Engineer: The target is a methyltransferase small domain-containing protein from Endopterygota, possibly just one domain of it.

Target sequence: MEELKNAAYFTEYEDLEVHEIMLRDRPRQEAYKNAIMNNTSLFRDKVVMDVGAGTGILSVFCAKAGAKLVYAVEASNLAKVALSVIEENNLTSIVKVCLIL

Starting binder, an 88-residue minibinder: MKQLDKLRKVLEEVKPEIDIDVEEVLKSFEVGLDQYLKDSGEKDSDIEDDFTIIKDGDKLYFLELNKNGDPVLFVVADDGSVKIIDVN

Here is the predicted structure of the unmutated complex.
Amino acid sequence: MEELKNAAYFTEYEDLEVHEIMLRDRPRQEAYKNAIMNNTSLFRDKVVMDVGAGTGILSVFCAKAGAKLVYAVEASNLAKVALSVIEENNLTSIVKVCLIL
Amino acid sequence: MKQLDKLRKVLEEVKPEIDIDVEEVLKSFEVGLDQYLKDSGEKDSDIEDDFTIIKDGDKLYFLELNKNGDPVLFVVADDGSVKIIDVN
């Protein structure tokens, strides 16, 4: 599986805030990735809500595990990042980004 | 509880698109989280504000990280009972 297609993309845009978030969160993202990808039967054909989606990475894992619908809920400007991540992974038909203030 | 307020906002946003009972989901989350905190000895302030919910018919699964960064999954059955599931 191609890891996080858009990681290099954000570095190219030199968005330091996003870059710092991804670096700090790497162990957290790996723990979630393993929990999701080792338990795909839990996600297959299910509706999932990723509350506090951040960059959308966990939502991508949920969709790749087979979820039929994922709500990627993010209140901050990271919702814009999440949209780009989901588009680059070709998951716009499954993952819906929700900006909730 | 901070997580409950956040969850309510999320559920009200998605409710028109999926068939959910907001109050039922909020109660299930509160019950499950209370049980997890009691069992683990963790404080409400020690857990993340972020979490993942998987809806499987009438069952709700809640996935989040504990204070050590380990994934915790719990399920609240339609009878209100709570199970904690090892996802490692």

Where does it sit?

Analyst: Its first strand pairs with the target strand carrying Val47, Met49 and Val51. Its helix lies against the target's Val51, Tyr71, Val73 and Ile100, while its sheet covers a helical surface including Arg28, Tyr32 and Leu42. Structures and outcomes alike are computed, with binding changes reflecting how a structure prediction model rates each variant's interface.

Engineer: Take Ile47Lys, Glu48Thr and Asp50Tyr, in a binder loop. Ile47 has no steady contact, both acids form salt bridges with target Arg28, and Asp50 also touches target Gly52.

Analyst: Predicted binding is essentially unchanged, so the starting design remains the baseline. Lys47 and Thr48 make no steady contact, while Tyr50 rests against Arg28 and Gly52. Aromatic packing may compensate for the lost salt bridges.

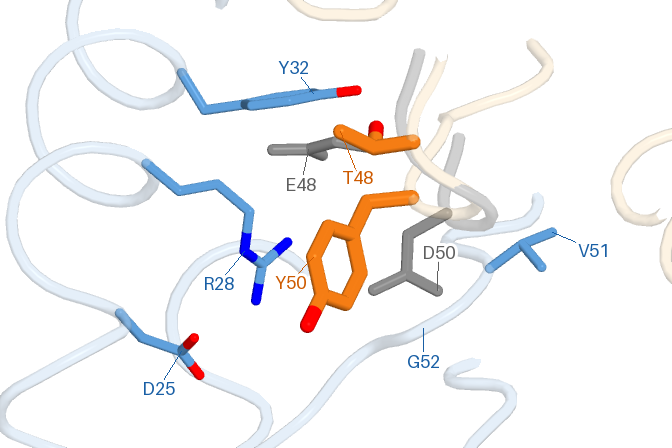
Asp50Tyr and Glu48Thr near target Arg28 and Gly52, with old side chains gray, new ones orange and target residues blue. Only one of the repeated predictions is pictured each time, with dashes for its possible hydrogen bonds; the discussion ignores those that don't recur across predictions.

Engineer: What about Ile18Leu in the helix? Ile18 touches target Val47 and Tyr71.

Analyst: It ranks about level and is not kept. Leucine retains both contacts and adds target Met49, so either shape seems to suit this hydrophobic patch.

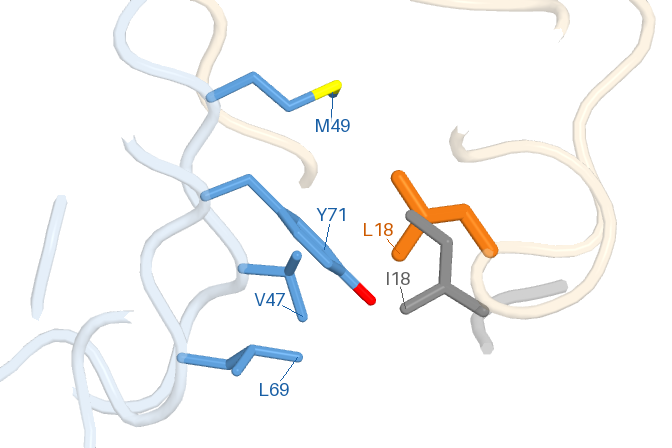
Ile18Leu with target Val47, Met49 and Tyr71.

Engineer: And Glu17Ile, Gly69Tyr and Lys83Glu? Glu17 hydrogen-bonds to target Tyr71, Gly69 in the third strand grazes target Ala31, and Lys83 has no steady contact.

Analyst: This mutant is predicted to boost binding and becomes the baseline. Tyr69 covers target Pro27 and Arg28, while Ile17 and Glu83 have no steady partner. Binder Thr52 also gains hydrogen bonds to target Tyr32. Filling the space beside glycine plausibly helps, though no substitution is isolated.

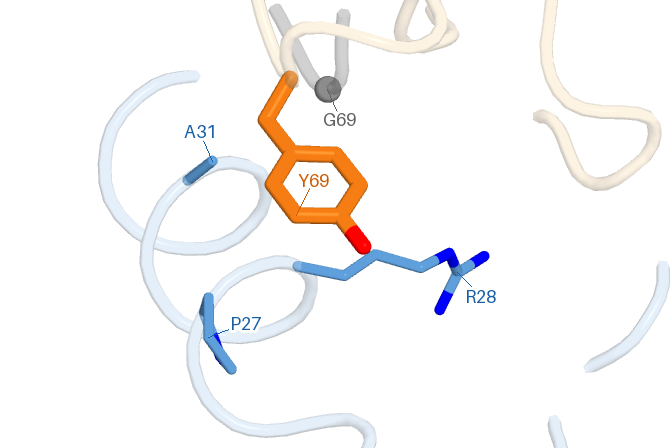
Gly69Tyr with target Pro27, Arg28 and Ala31.

Engineer: Consider Ile53Leu, Leu65Ile and Tyr69Arg. Ile53 pairs its backbone with target Met49, Leu65 touches target Ala31 and Tyr32, and Tyr69 lies on Pro27 and Arg28.

Analyst: The calculation disfavors them. All three keep their partners, but Thr52 loses its hydrogen bonds to Tyr32. Placing an arginine beside target Arg28 may also introduce repulsion.

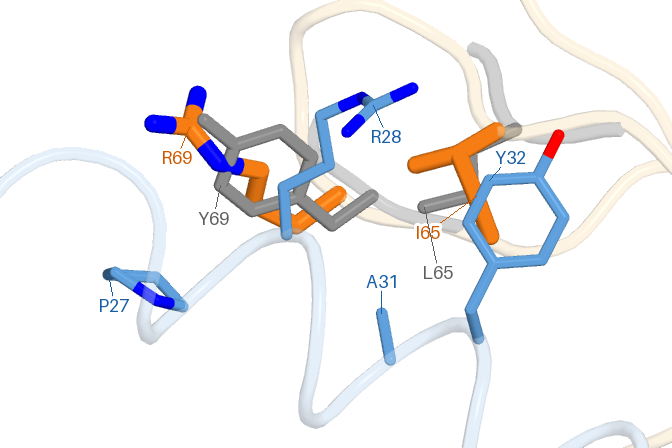
Leu65Ile and Tyr69Arg with target Pro27, Arg28, Ala31 and Tyr32.

Engineer: How does Lys55Val fare? Lys55, in the first strand, makes a backbone hydrogen bond with target Val47.

Analyst: It is a predicted loss. Valine keeps that bond and adds packing on Val47, while binder Val14 loses target Val73. The contacts offer no clear explanation.

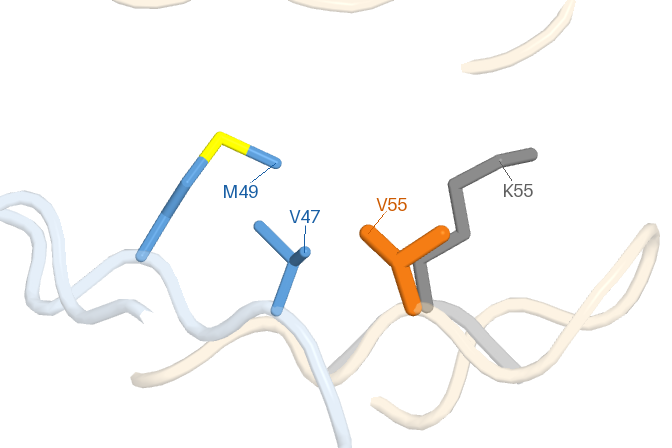
Lys55Val with target Val47 and Met49.

Engineer: What of Asp56Ala with Leu63Ile? Asp56 touches target Lys46. Leu63, in the second strand, contacts target Tyr32 and Ala35, with a backbone hydrogen bond to Tyr32.

Analyst: The pair is expected to reduce affinity sharply, and the pose shifts. Both keep their packing partners, but the hydrogen bond goes, and binder Val10 leaves target Val73 and Ile100. Isoleucine's branch near the backbone may fit poorly against Tyr32, though Ala56 could contribute.

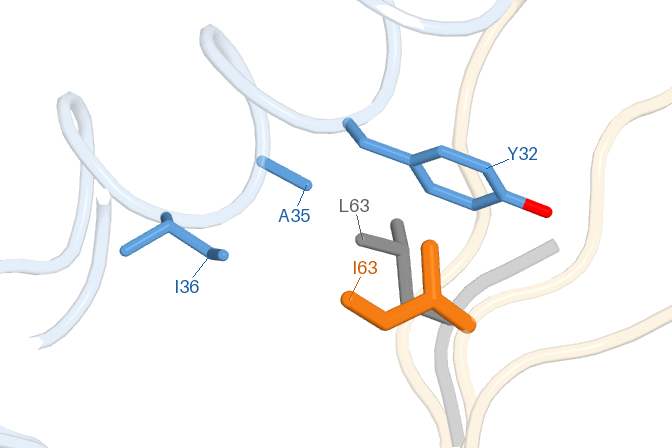
Leu63Ile with target Tyr32, Ala35 and Ile36, the old binder overlaid on the new pose.

Engineer: Suppose Leu63Phe comes with Asn88Pro. Leu63 has those same contacts, and terminal Asn88 brushes target Asn34, Ala35, Asn38 and Asn39.

Analyst: That ranks lower. Phe63 additionally reaches target Ile36 and Phe43, while Pro88 only skims Asn38 and Asn39. Binder Thr52 loses its backbone bond to Tyr32, and binder Val87 leaves Asn39. The ring may crowd its neighbors, or proline may disturb the tail.

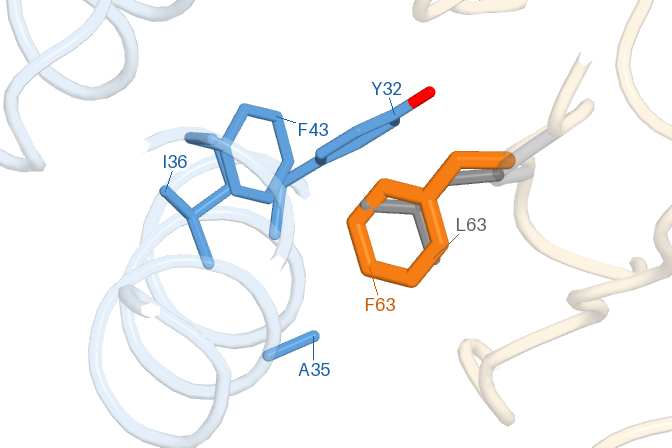
Leu63Phe with target Tyr32, Ala35, Ile36 and Phe43.

Engineer: Then Leu11Asn, Glu13Asn and Asp56Asn? The old residues touch target Met49, Ile100 and Lys46, respectively.

Analyst: The predicted loss is large. Asn56 stays on Lys46, but both helix positions lose their contacts. Asparagine is short, polar and a poor helix former, so it probably weakens the helix's hydrophobic face.

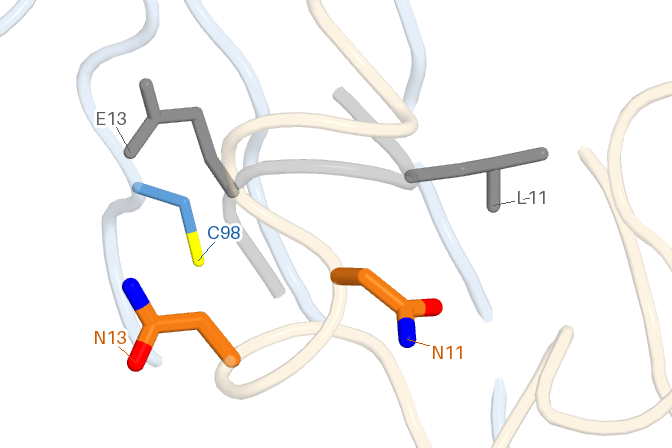
Glu13Asn and Leu11Asn with target Cys98, the old binder overlaid on the new pose.

Engineer: What does Lys55Glu do, where lysine's backbone pairs with target Val47?

Analyst: The ranking hardly moves, and the baseline stands. The backbone bond persists despite the charge reversal. Given the valine result, this position may prefer a long polar side chain of either charge.

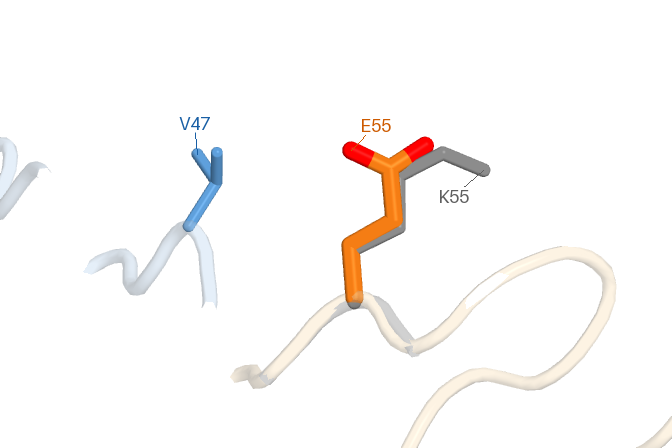
Lys55Glu beside target Val47.

Engineer: And Asp56Ser alone, where aspartate touches target Lys46?

Analyst: No real change is predicted, so aspartate stays. Serine still touches Lys46, suggesting the charge is dispensable. That casts suspicion on the substitutions accompanying Ala56 and Asn56 earlier.

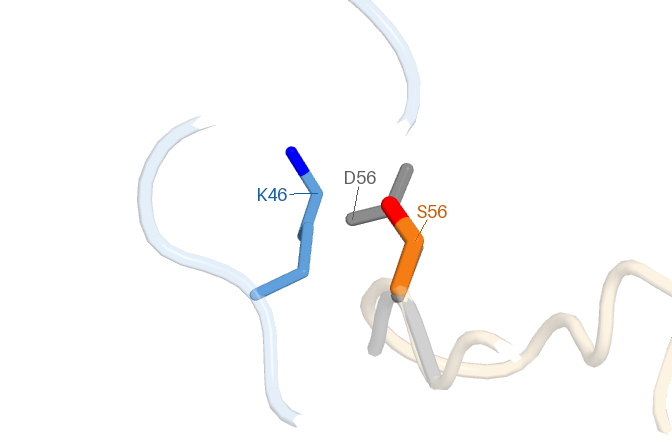
Asp56Ser beside target Lys46.

Engineer: Take Ile53Asp. Ile53 sits mid-strand, its backbone bonded to target Met49.

Analyst: This is predicted to diminish binding severely. Asp53 has no steady contact, and the binder adopts another pose. Aspartate forms strands poorly and is costly to bury beside methionine, so it likely breaks the pairing.

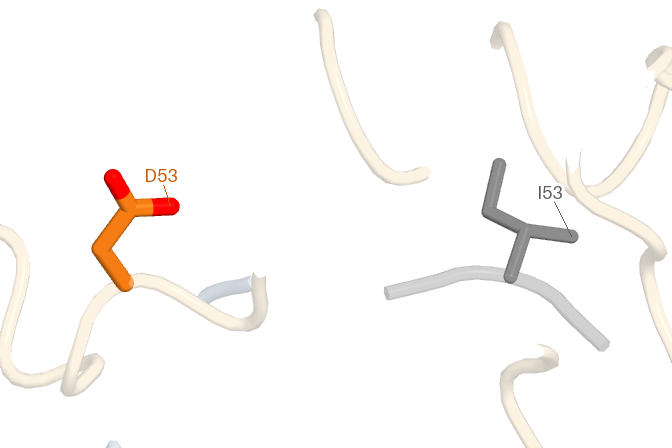
Ile53Asp, with the old binder overlaid on the new pose and no target residue near enough to draw.

Engineer: How about Ile18Val, Glu64Lys and Leu65Phe? Ile18 touches target Tyr71, Glu64 grazes target Tyr32, and Leu65 lies against Ala31 and Tyr32.

Analyst: The mutant ranks far lower. Val18 touches Tyr71 and target Met49, Lys64 has no steady contact, and Phe65 keeps only Tyr32. Binder Leu63 loses both Tyr32 and Ala35, so the bulky ring may pry this strand off the target helix.

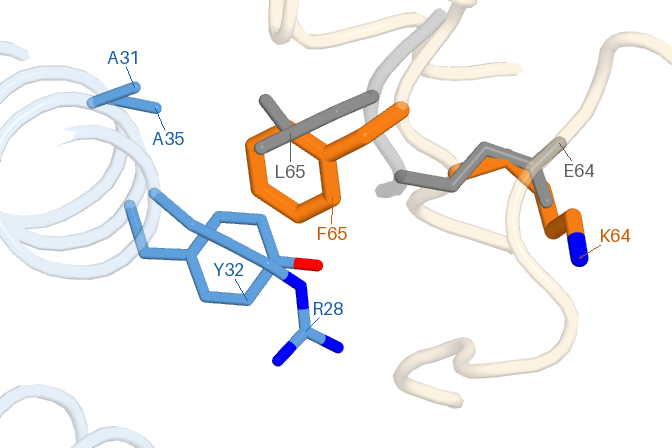
Leu65Phe and Glu64Lys with target Arg28, Ala31, Tyr32 and Ala35.

Engineer: What about Asn88His, where asparagine brushes the target between Asn34 and Asn39?

Analyst: The calculation is indifferent, and it is not adopted. Histidine only skims Asn38 and Asn39, probably too peripheral to matter.

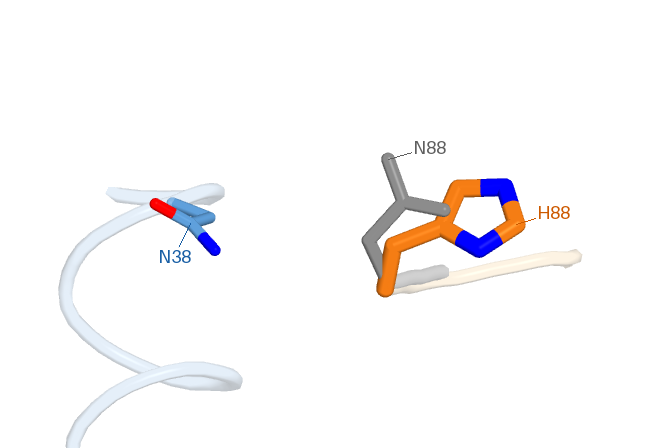
Asn88His near target Asn38.

Engineer: And Tyr69Leu, replacing the ring on target Pro27 and Arg28?

Analyst: Expected affinity is about the same, so tyrosine remains. Leucine covers both residues, suggesting that nonpolar bulk suffices without an aromatic ring.

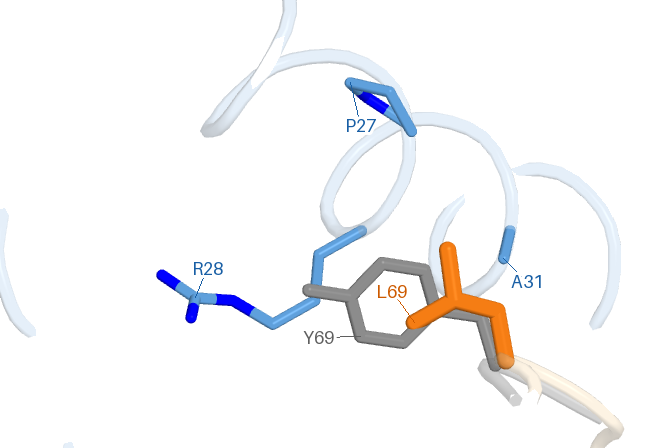
Tyr69Leu with target Pro27, Arg28 and Ala31.

Engineer: Consider Gln3Leu, near the start of the helix. Gln3 has no steady target contact.

Analyst: It is a predicted gain and becomes the baseline. Leu3 has no steady contact either, but binder Leu7 now meets target Val51, Ile17 meets target Cys98, and the backbone of binder Asp19 bonds to target Tyr71. The effect appears indirect, perhaps through a better-seated helix.

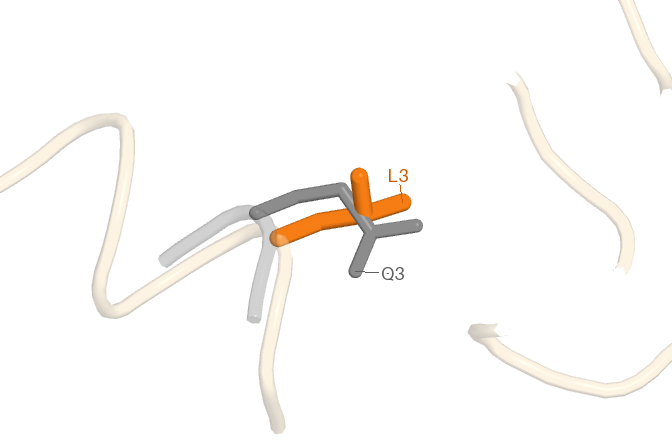
Gln3Leu, with no target residue near enough to draw.

Engineer: What of Thr52Ile with Tyr61Lys? Thr52 hydrogen-bonds to target Tyr32 and packs against it and Phe43. Tyr61, in the second strand, covers target Leu42.

Analyst: Together they are disfavored by the calculation. Ile52 trades the hydrogen bonds for packing against target Tyr32, Ile36, Phe43 and Cys62, while Lys61 hardly reaches Leu42. Either the lost bonds or the uncovered leucine could be responsible.

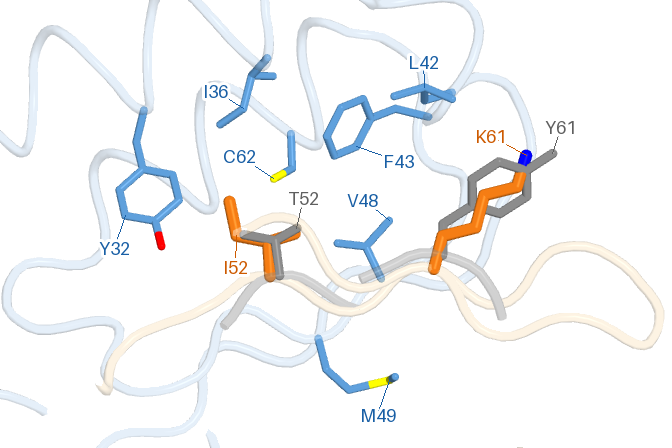
Thr52Ile and Tyr61Lys with target Tyr32, Ile36, Leu42, Phe43 and Cys62.

Engineer: And Thr52Ile with Phe51Ala? Thr52 starts with the same contacts, and binder Phe51 both packs against target Val51 and pairs with its backbone.

Analyst: This combination is expected to enhance affinity and becomes the baseline. Ala51 keeps only the backbone bond, Ile52 fills the same hydrophobic pocket, and binder Val10 and Val14 gain target Met49. Removing the ring may let the helix settle. Neither substitution is isolated, but Tyr61Lys now looks the likelier cause of the previous predicted loss.

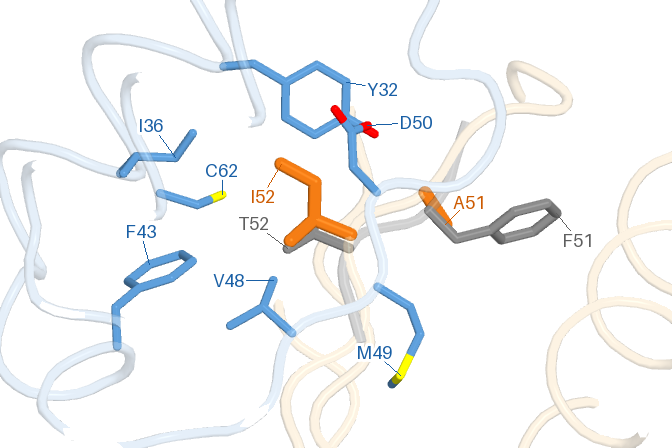
Thr52Ile and Phe51Ala with target Tyr32, Ile36, Phe43, Met49 and Cys62.

Engineer: Take Asp50Asn, Ile53Phe and Ile54Leu. Asp50 forms a salt bridge with target Arg28, Ile53 touches target Met49 and Val51, and Ile54 touches target Leu42, Phe43, Lys46 and Val48.

Analyst: They are predicted to diminish binding. Phe53 keeps its partners, but the salt bridge disappears, Leu54 loses Lys46, and binder Ile52 leaves Ile36 and Phe43. Since the earlier mutant with Tyr50 tolerates losing that bridge, disturbed strand packing may matter more.

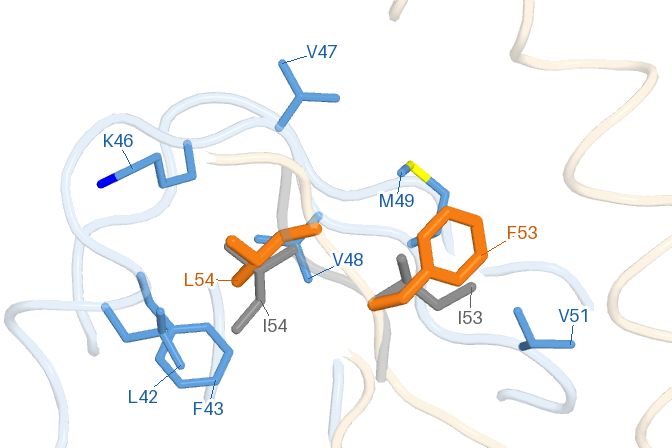
Ile54Leu and Ile53Phe with target Leu42, Phe43, Lys46, Val48, Met49 and Val51.

Engineer: How do Glu13Lys and Asp56Ser fare? Glu13 rests on target Ile100, and Asp56 on target Lys46.

Analyst: The mutant ranks lower and takes a different pose. Lys13 has no steady contact, and Ser56 merely grazes target Tyr32. Asp56Ser alone is neutral on an earlier baseline, which makes Glu13Lys the likelier cause.

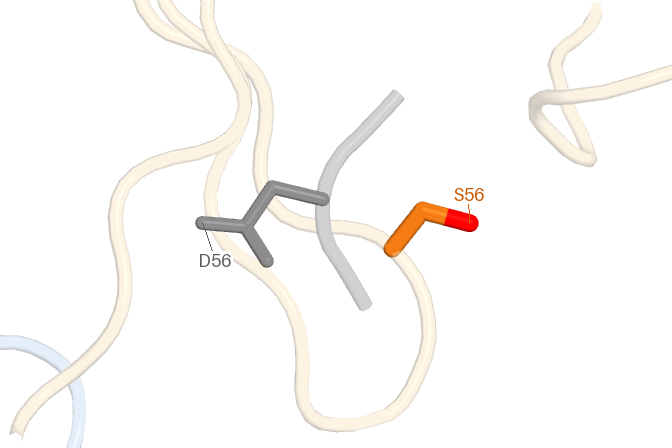
Asp56Ser, with the old binder overlaid on the new pose and no target residue near enough to draw.

Engineer: Which design is best overall?

Analyst: The one carrying Gln3Leu, Glu17Ile, Phe51Ala, Thr52Ile, Gly69Tyr and Lys83Glu. It ranks far higher than the start, with a confidently predicted interface.

Final sequence: MKLLDKLRKVLEEVKPIIDIDVEEVLKSFEVGLDQYLKDSGEKDSDIEDDAIIIKDGDKLYFLELNKNYDPVLFVVADDGSVEIIDVN

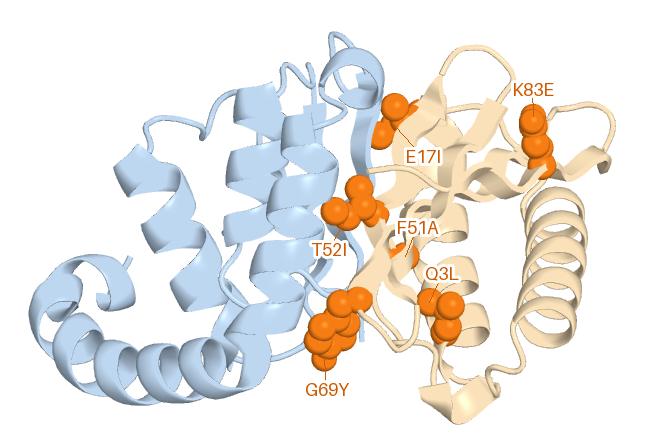
The final complex, with the target pale blue, the binder pale orange and side chains differing from the start as orange spheres.

Engineer: So what does this target want from a binder?

Analyst: The predictions favor a strand whose backbone at binder positions 51, 53 and 55 pairs with target Val51, Met49 and Val47. Isoleucines at 52, 53 and 54 supply hydrophobic packing, with a small alanine at 51 and a long polar residue at 55. On one side, binder Leu7, Val10, Val14, Ile17 and Ile18 cover the target sheet, and Glu13 meets target Ile100. On the other, the favored pattern is binder Tyr61 over target Leu42, Leu63 and Leu65 against target Tyr32, and tyrosine or leucine at 69 over target Pro27 and Arg28.

The clearest things to avoid are aspartate at 53 and valine at 55. On evidence from combined substitutions only, the predictions also disfavor replacing the leucines at 63 and 65, asparagine at 11 or 13, lysine at 13 or 61, and arginine at 69.